A phenylalanine on a strand of GldH, a gliding motility lipoprotein from Flavobacterium, lay at the center of the site addressed by an 83-residue minibinder. All structures and binding outcomes described here were computed, not measured.

Target sequence: MKKILFVFAMLLLISCNGKTVYSESGDVPENRWQKADIKTYEFEIDQAATQYEIEVLMSYVYGSQVRPLPLIAEITYPDGQMRSSEFSLEFKNAGEDLGDCSGDFCDIAQKIPTQETLVPGKYKLRLMHNSNEPFVANVLNLGIRVSQLND

Starting binder: GRAFERDENGLTFLERVAEPDFREELRAKLFRIFLESLYLWAQENPGLSVEELFAKAARAYPYQVRKYGEAFVRRKIREFKAQ

This is the structural model for those sequences.
């Protein structure tokens, strides 16, 4: 009974939707994401024939992001090619914040669009904002997460 | 779901802000940082009017301007310009 329950609990952990392969995040100095503050991440994918996704992670003040935030992700693939992805973080839908919020503070995770399948190998990702302001205020934490998708 | 790593106590960021003291400290920090930005802008741009500095604040900090109120923000800008 106990061994069966323990194995079942371990199988439940394995069967969660998606597995985190890489996750890195950090505080944003003075809660201002400067345009020149390029976030760089290095990670490795080691399994072939599995689908992966990359997400931007952001902690922010509830209601502080009044418009989509344009971002650029420059991804260097294992073959050495670099591709840029220009996209926007969407914070609201019909006036409601899309983040997972606790009082005044929210976390959001959104896909970085990629045009190519992620294959095994080493990656470098450079992330920056492309807003019209020199910094984005009220950004508390910023990072990425790479997940192995189940199916 | 929650996006970020758990800290040394097993808590995510959102779980930590549920604690009232941490939440109040973070709010106080955000307020201080906003006022510091207004102060620095006033000192760095002595030729800009209160309304020009207010417009700068409304572009960079639309949430804080809304939260604290336009009259308050203009008053702080006037105070900082006088220093």
């Amino acid at each position: 009974m106990k061994k069966i329950l323990f194995v079942f609990a371990m199988l439940l952990l394995i069967s969660c939707n998606g597995k985190t392969v890489y996750s890195e995040s950090g505080d944003v100095p003075e809660n201002r994401w400067q345009k020149a503050d390029i976030k760089t991440y290095e990670f490795e994918i080691d399994q072939a024939a599995t689908q992966y996704e990359i997400e931007v992670l952001m902690s922010y003040v509830y209601g502080s992001q009044v418009r989509p935030l344009p971002l650029i992700a420059e991804i260097t693939y294992p073959d050495g090619q670099m591709r840029s992805s220009e996209f926007s973080l969407e914070f609201k839908n019909a006036g409601e914040d899309l983040g997972d919020c606790s009082g005044d503070f929210c976390d959001i995770a959104q896909k970085i669009p990629t045009q190519e399948t992620l294959v095994p190998g080493k990656y470098k990702l450079r992330l920056m904002h492309n807003s019209n302001e020199p910094f984005v205020a009220n950004v508390l934490n910023l990072g990425i997460r790479v997940s192995q998708l189940n199916d | 779901g929650r996006a970020f790593e758990r800290d040394e106590n097993g808590l995510t960021f959102l779980e930590r802000v549920a604690e009232p003291d941490f939440r109040e400290e973070l709010r106080a920090k955000l307020f201080r940082i906003f006022l510091e930005s207004l102060y620095l802008w006033a000192q760095e741009n002595p030729g800009l009017s209160v309304e020009e500095l207010f417009a700068k604040a409304a572009r960079a900090y639309p949430y804080q301007v809304r939260k604290y109120g336009e009259a308050f923000v203009r008053r702080k800008i006037r105070e900082f310009k006088a220093q």

That phenylalanine, target F105, was surrounded by side chains from binder helices 1 and 2. The binder's N-terminal loop lay across nearby strands, while helices 3 and 4 reached target loops around F135 and G63. The starting binder served as the initial parent sequence.

## Mutant 1: E25A and A60M

Binder E25, in helix 2, had no lasting target contact, and A60, in helix 3, rested against target F135. The mutant was predicted to bind better and became the parent sequence. A25 stayed uninvolved, whereas M60 reached target E133, P134 and F135. The longer nonpolar side chain probably covered more of this loop, although neither replacement was tested alone.

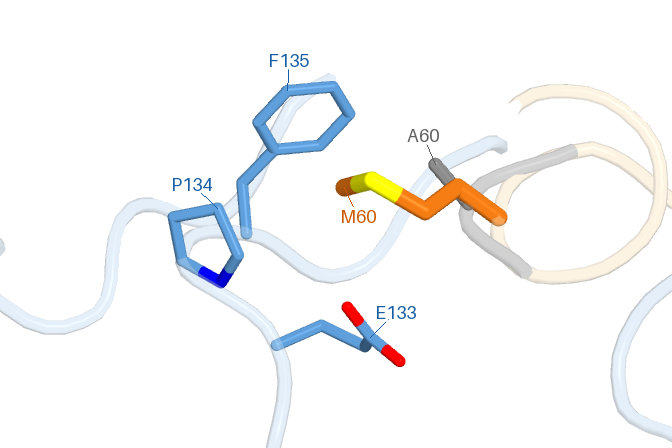
A60M beside target E133, P134 and F135, with the old side chain gray, the new one orange and target residues blue. Here and below, any dashes link polar atoms that lie close in one sampled model; the text counts only contacts that most of the models share.

## Mutant 2: L26F and K29L

In helix 2, binder L26 lay against target F105 and L140, and K29 grazed target N31. The pair was predicted to be harmful. F26 added target V61 and L29 still only grazed N31, but binder R23 and L30 both lost F105. The larger ring may have crowded its neighbors.

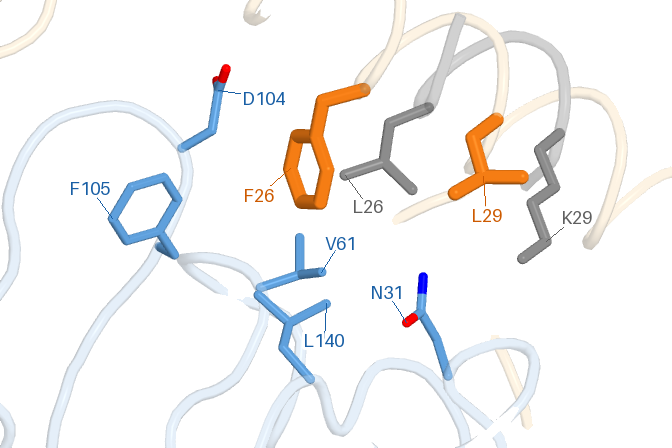
L26F and K29L near target N31, V61, F105 and L140.

## Mutant 3: L14D and L26I

Binder L14, in helix 1, touched target D100, C106 and D107, while L26 met F105 and L140. This mutant was a far poorer predicted binder. D14 placed a negative charge near target D107, I26 kept only F105, and binder F13 lost F105. Charge repulsion and looser packing could both have contributed.

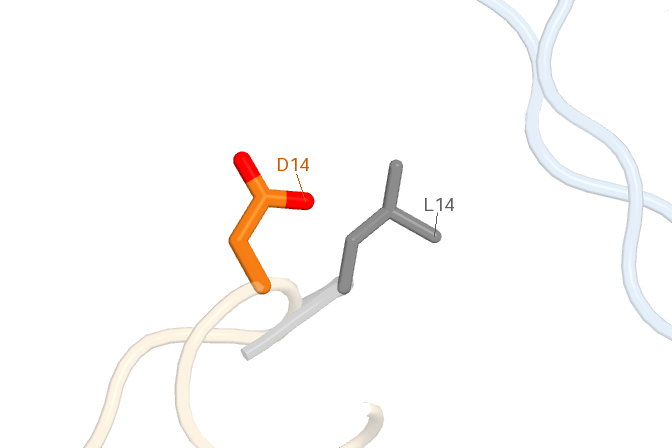
L14D, with the old binder superimposed on the new pose and no target residue close enough to draw.

## Mutant 4: F4Y and L14G

Binder F4, in the N-terminal loop, contacted target L57, M58, D107 and I108, and L14 touched D100, C106 and D107. Predicted binding was about unchanged, and the parent sequence stayed. Y4 moved to target S23 and G14 made no lasting contact. A new salt bridge from binder R16 to target D27 may have compensated. Evidently the leucine could be spared here.

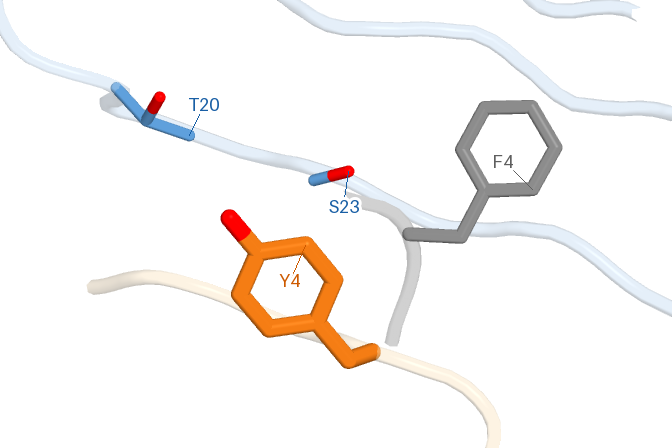
F4Y near target T20 and S23, with the old binder superimposed on the new pose.

## Mutant 5: P62M and Q64Y

In helix 4, binder P62 rested on target V66, and Q64 hydrogen-bonded to target N138. By the model, the mutant was far less likely to bind. It could not be placed reliably, so its contacts were unknown. Losing the rigid proline or forcing a ring into a polar contact might have unsettled this end of the interface.

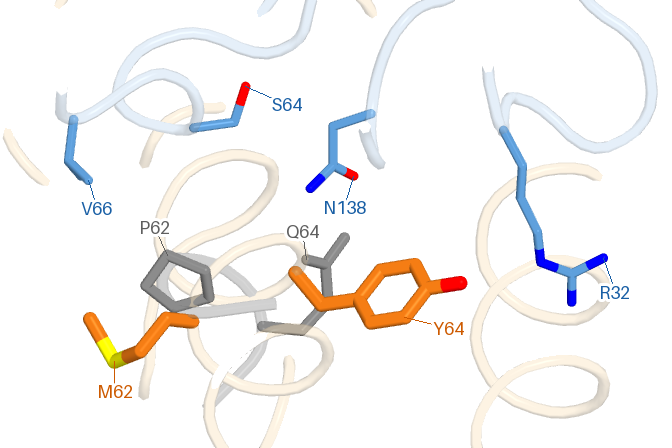
P62M and Q64Y superimposed on the parent's pose, near target R32, S64, V66 and N138.

## Mutant 6: R23W and R66H

Binder R23, in helix 2, leaned on target F105, and R66, in helix 4, hydrogen-bonded to the backbone of target G63. The result was a large predicted loss. W23 touched target K3, G103, D104 and F105, while H66 had no stable partner. The binder shifted, losing contacts with target L57, M58 and S59, perhaps to accommodate the bulky indole.

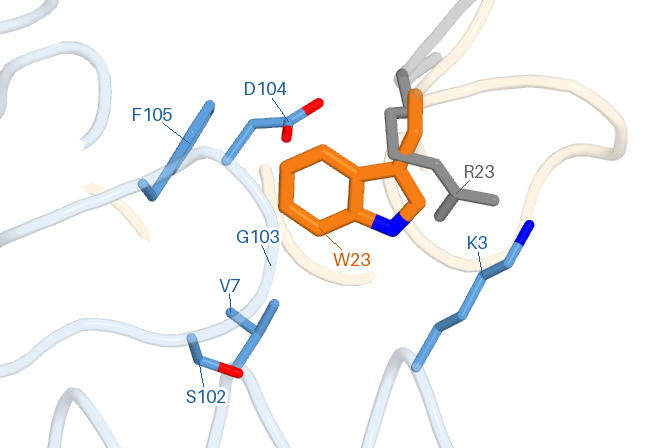
R23W among target K3, S102, G103, D104 and F105.

## Mutant 7: L26W and Q64S

Binder L26 contacted target F105 and L140, and Q64 bonded to target N138. The mutant was predicted to bind much worse. W26 kept both partners, but binder R23 lost F105, as it had with F26. S64 only brushed N138. Crowding at one position and insufficient reach at the other were plausible causes.

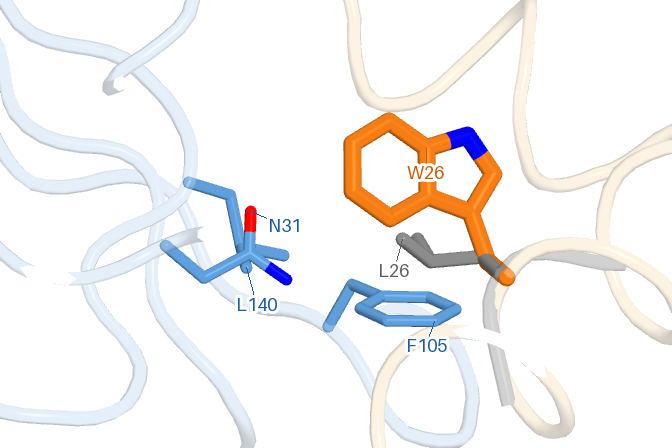
L26W beside target N31, F105 and L140.

## Mutant 8: F13D and L14R

In helix 1, binder F13 covered target S59, F105 and L140, next to L14 on D100, C106 and D107. These replacements were predicted to be harmful. R14 formed a salt bridge with target D107, but D13 made no lasting contact and binder L30 lost F105. Since an earlier mutant had tolerated losing L14, removal of the aromatic ring was the likelier cause.

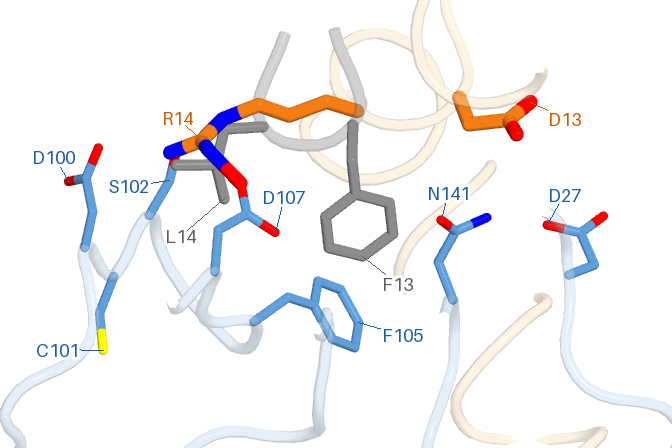
F13D and L14R near target D27, D100, F105, D107 and N141.

## Mutant 9: R2M and R66M

Binder R2, in the N-terminal loop, had no stable partner, while R66 bonded to the backbone of target G63. The pair was predicted to be harmless but was not kept. M2 grazed target A109 and R145, and M66 made no lasting contact. The hydrogen bond thus seemed dispensable, which pointed toward W23 in mutant 6.

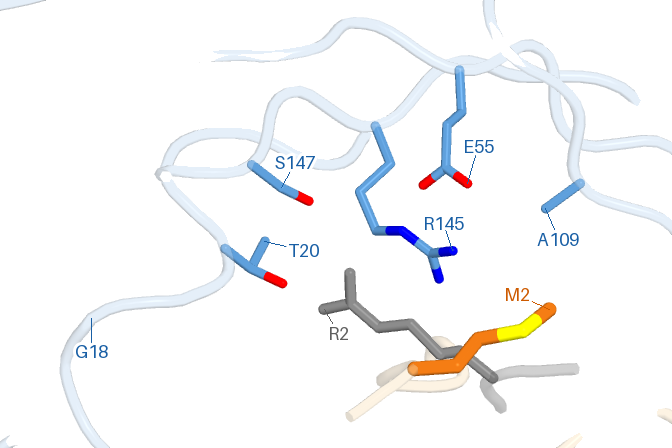
R2M near target E55, A109, R145 and S147.

## Mutant 10: R2E and R23L

Binder R2 lacked a lasting contact, and R23 lay against target F105. The mutant was a poorer predicted binder. E2 only brushed target R145, and L23 still touched F105. Elsewhere, binder L30 lost target N31 and binder P62 lost target V66. The contacts offered no clear explanation.

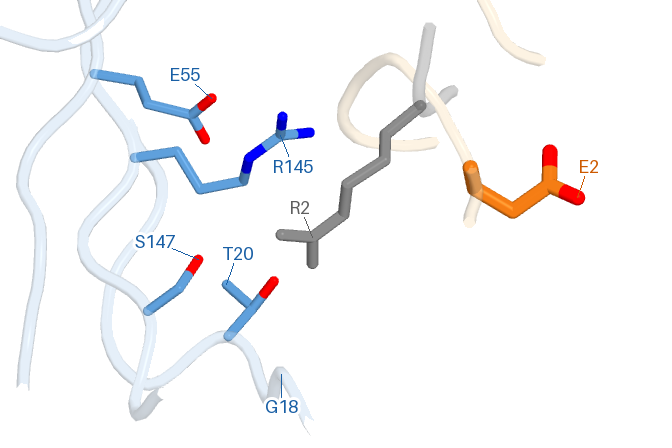
R2E near target E55, R145 and S147.

## Mutant 11: I33V and Q64D

Binder I33, in helix 2, touched target E30 and N31 and made a backbone hydrogen bond to target R32. Binder Q64 bonded to target N138. A predicted gain made this mutant the parent sequence. V33 kept the backbone bond and lay against E30 and R32, while D64 preserved the bond to N138. Target R32 gained a salt bridge with binder E36 and lost a hydrogen bond with binder Y61. This rearrangement may have helped, but the replacements were not separated.

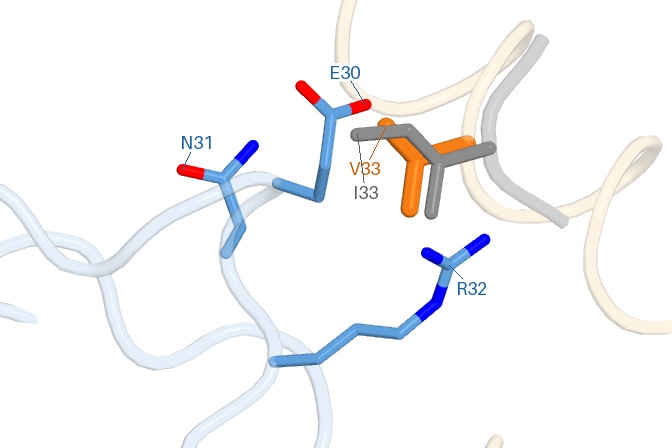
I33V beside target E30, N31 and R32.

## Mutant 12: L30K and P62Y

Binder L30, in helix 2, sat against target N31, V61 and F105, and P62 against target V66. The model rated the mutant far less likely to bind and found no reliable placement for it. A charge in the nonpolar center would probably be costly. However, both mutants that could not be placed had also lost P62.

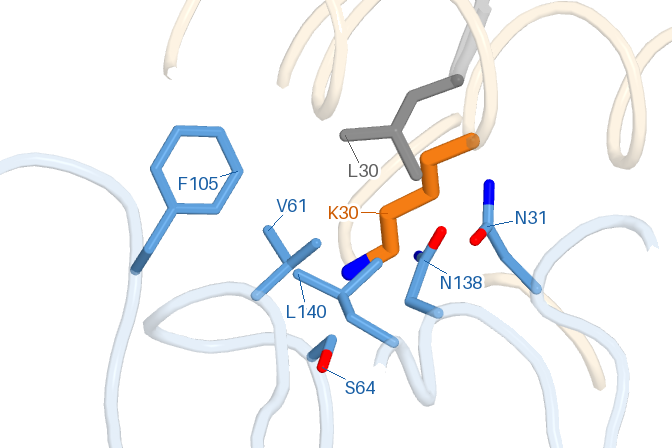
L30K superimposed on the parent's pose, near target N31, V61, F105 and L140.

## Mutant 13: E5P and R27Y

Binder E5, in the N-terminal loop, lay near the like-charged target E24, and R27, in helix 2, formed a salt bridge with target D104. The pair was predicted to be helpful and was carried into the parent sequence. P5 settled against target S23 and L57. Y27 hydrogen-bonded to D104 and lay against both it and F105, while binder R16 paired with target D27. Relief of repulsion and fuller coverage of F105 could each have contributed.

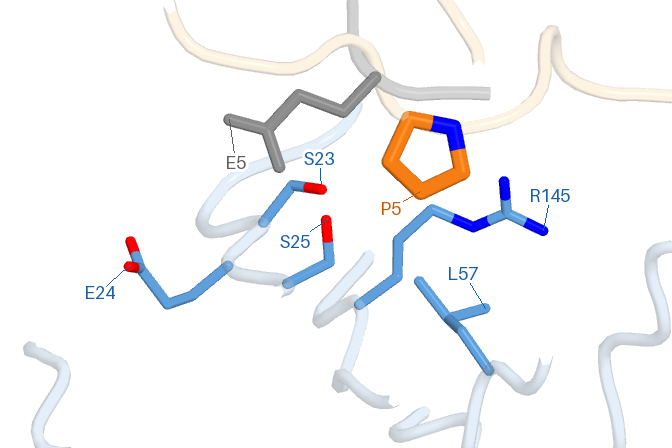
E5P near target S23, E24, S25 and L57.

## Mutant 14: Y61L and Y63I

Binder Y61, in the loop before helix 4, covered target F135 and A137, and binder Y63 touched target V61 and S64. The mutant was predicted to bind worse. L61 only skimmed target R32, F135 and A137, and I63 met G63 and S64. Binder R59 and P62 also lost packing, suggesting that the smaller side chains supported this region less well.

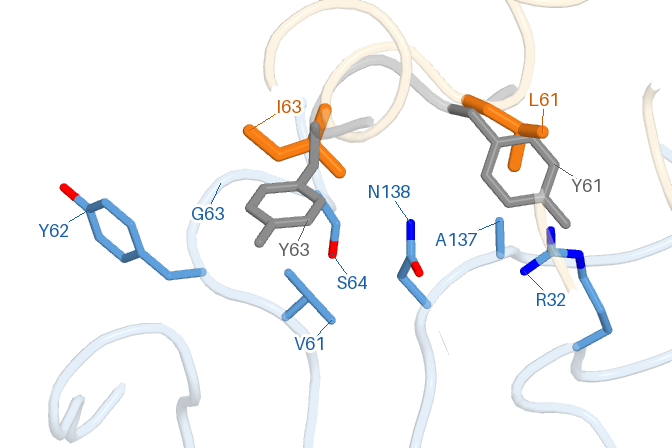
Y61L and Y63I near target R32, V61, G63, S64 and A137.

## Mutant 15: F4R and M60K

Binder F4 now contacted target D107, I108 and A109, and M60 touched target E133 and F135. There was essentially no predicted change, so the parent sequence remained. R4 touched D107 but approached the positive target R145. K60 formed a salt bridge with E133, bonded to the F135 backbone and lay against F135 and A137. Polar gains may have balanced repulsion and lost packing.

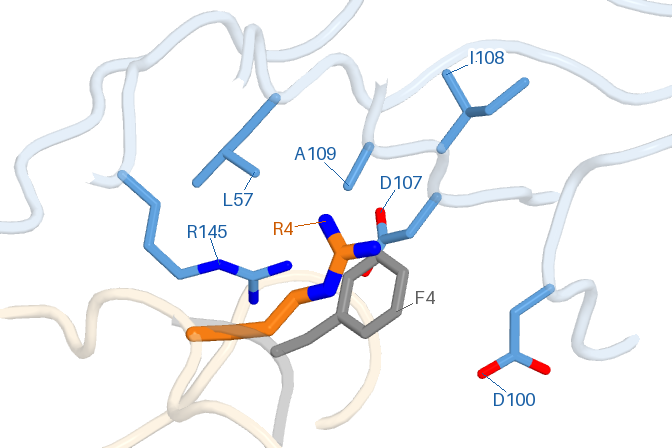
F4R near target D107, I108, A109 and R145.

## Mutant 16: E36W and R59N

Binder E36, in helix 2, paired with target R32 but lay near the negative target E30. Binder R59, in helix 3, formed a salt bridge with target E133 and a backbone bond to target R67. The mutant was about equally likely to bind, by the model, and was not adopted. W36 merely grazed R32, while N59 hydrogen-bonded to R67 and E133. Neither salt bridge appeared essential.

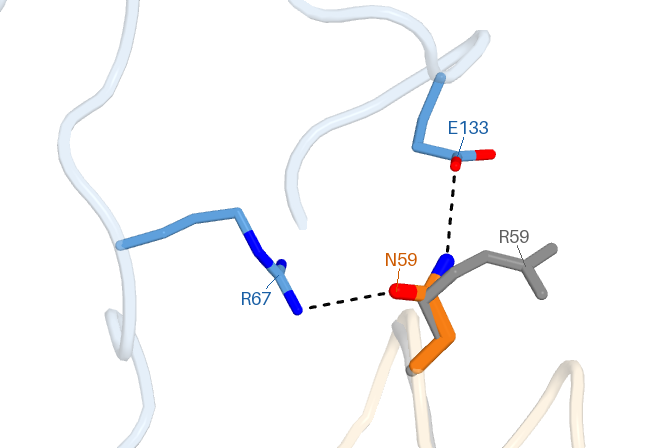
R59N beside target R67 and E133.

## Mutant 17: R2P and V33I

In this parent, binder R2 formed salt bridges with target E53 and E55 and bonded to S147, though it lay near the positive R145. Binder V33 touched target E30 and R32. The replacements were predicted to be harmless but were not retained. P2 lay against R145 and made a backbone bond to it, perhaps offsetting the lost salt bridges. I33 regained target N31. Its return at no net cost hinted that Q64D had mattered in mutant 11.

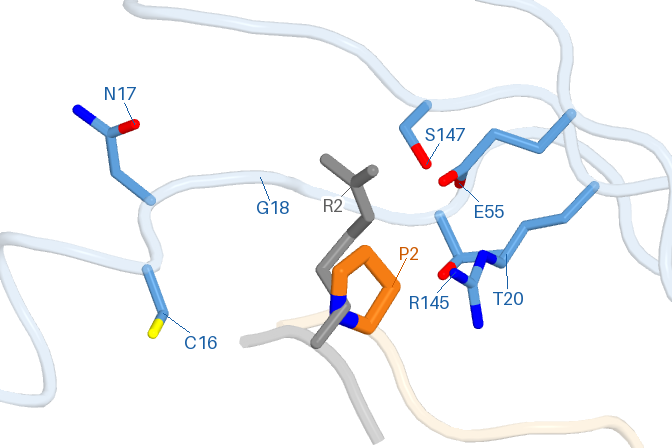
R2P near target E55, R145 and S147.

## The resulting design

Mutant 13 was the best overall, carrying E25A, A60M, I33V, Q64D, E5P and R27Y. It was a far better predicted binder than the starting design, and its interface was modelled with confidence.

Final binder: GRAFPRDENGLTFLERVAEPDFREALYAKLFRVFLESLYLWAQENPGLSVEELFAKAARMYPYDVRKYGEAFVRRKIREFKAQ

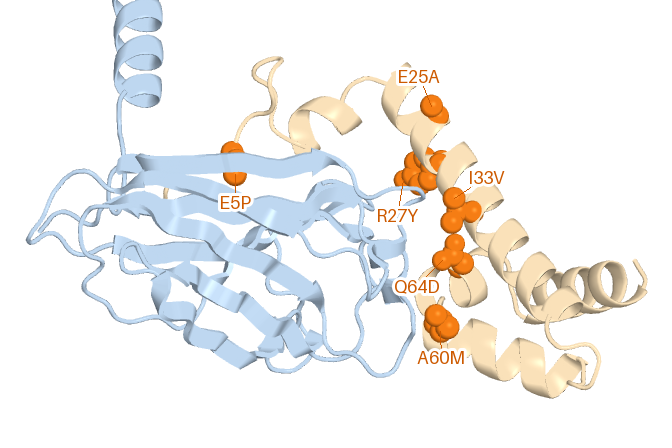
The final complex, with the target pale blue, the binder pale orange and side chains that differ from the start as orange spheres.

## What the target favored

Because replacements came in pairs, preferences at single positions remained inferences. The predictions favored a close-fitting, largely nonpolar cover for target F105, built from binder F13, V17, L26, Y27 and L30 and flanked by R23. Leucine suited position 26 better than rings or isoleucine, and tyrosine at 27 combined packing with a hydrogen bond to target D104.

Around target F135, the predictions favored a long side chain at binder position 60 and an aromatic one at 61. Helix 4 fared best with P62, Y63 and a residue at 64 able to hydrogen-bond to target N138, such as aspartate. Proline at binder position 5 suited target S23 and L57, while positions 2, 4, 36, 59 and 66 showed some tolerance.

The predictions disfavored charge at binder positions 13 and 30, an acid at 14 facing target D107, tryptophan at 23 or 26, and loss of P62. Extra contacts or salt bridges did not ensure a predicted gain when the packing around target F105 was disturbed.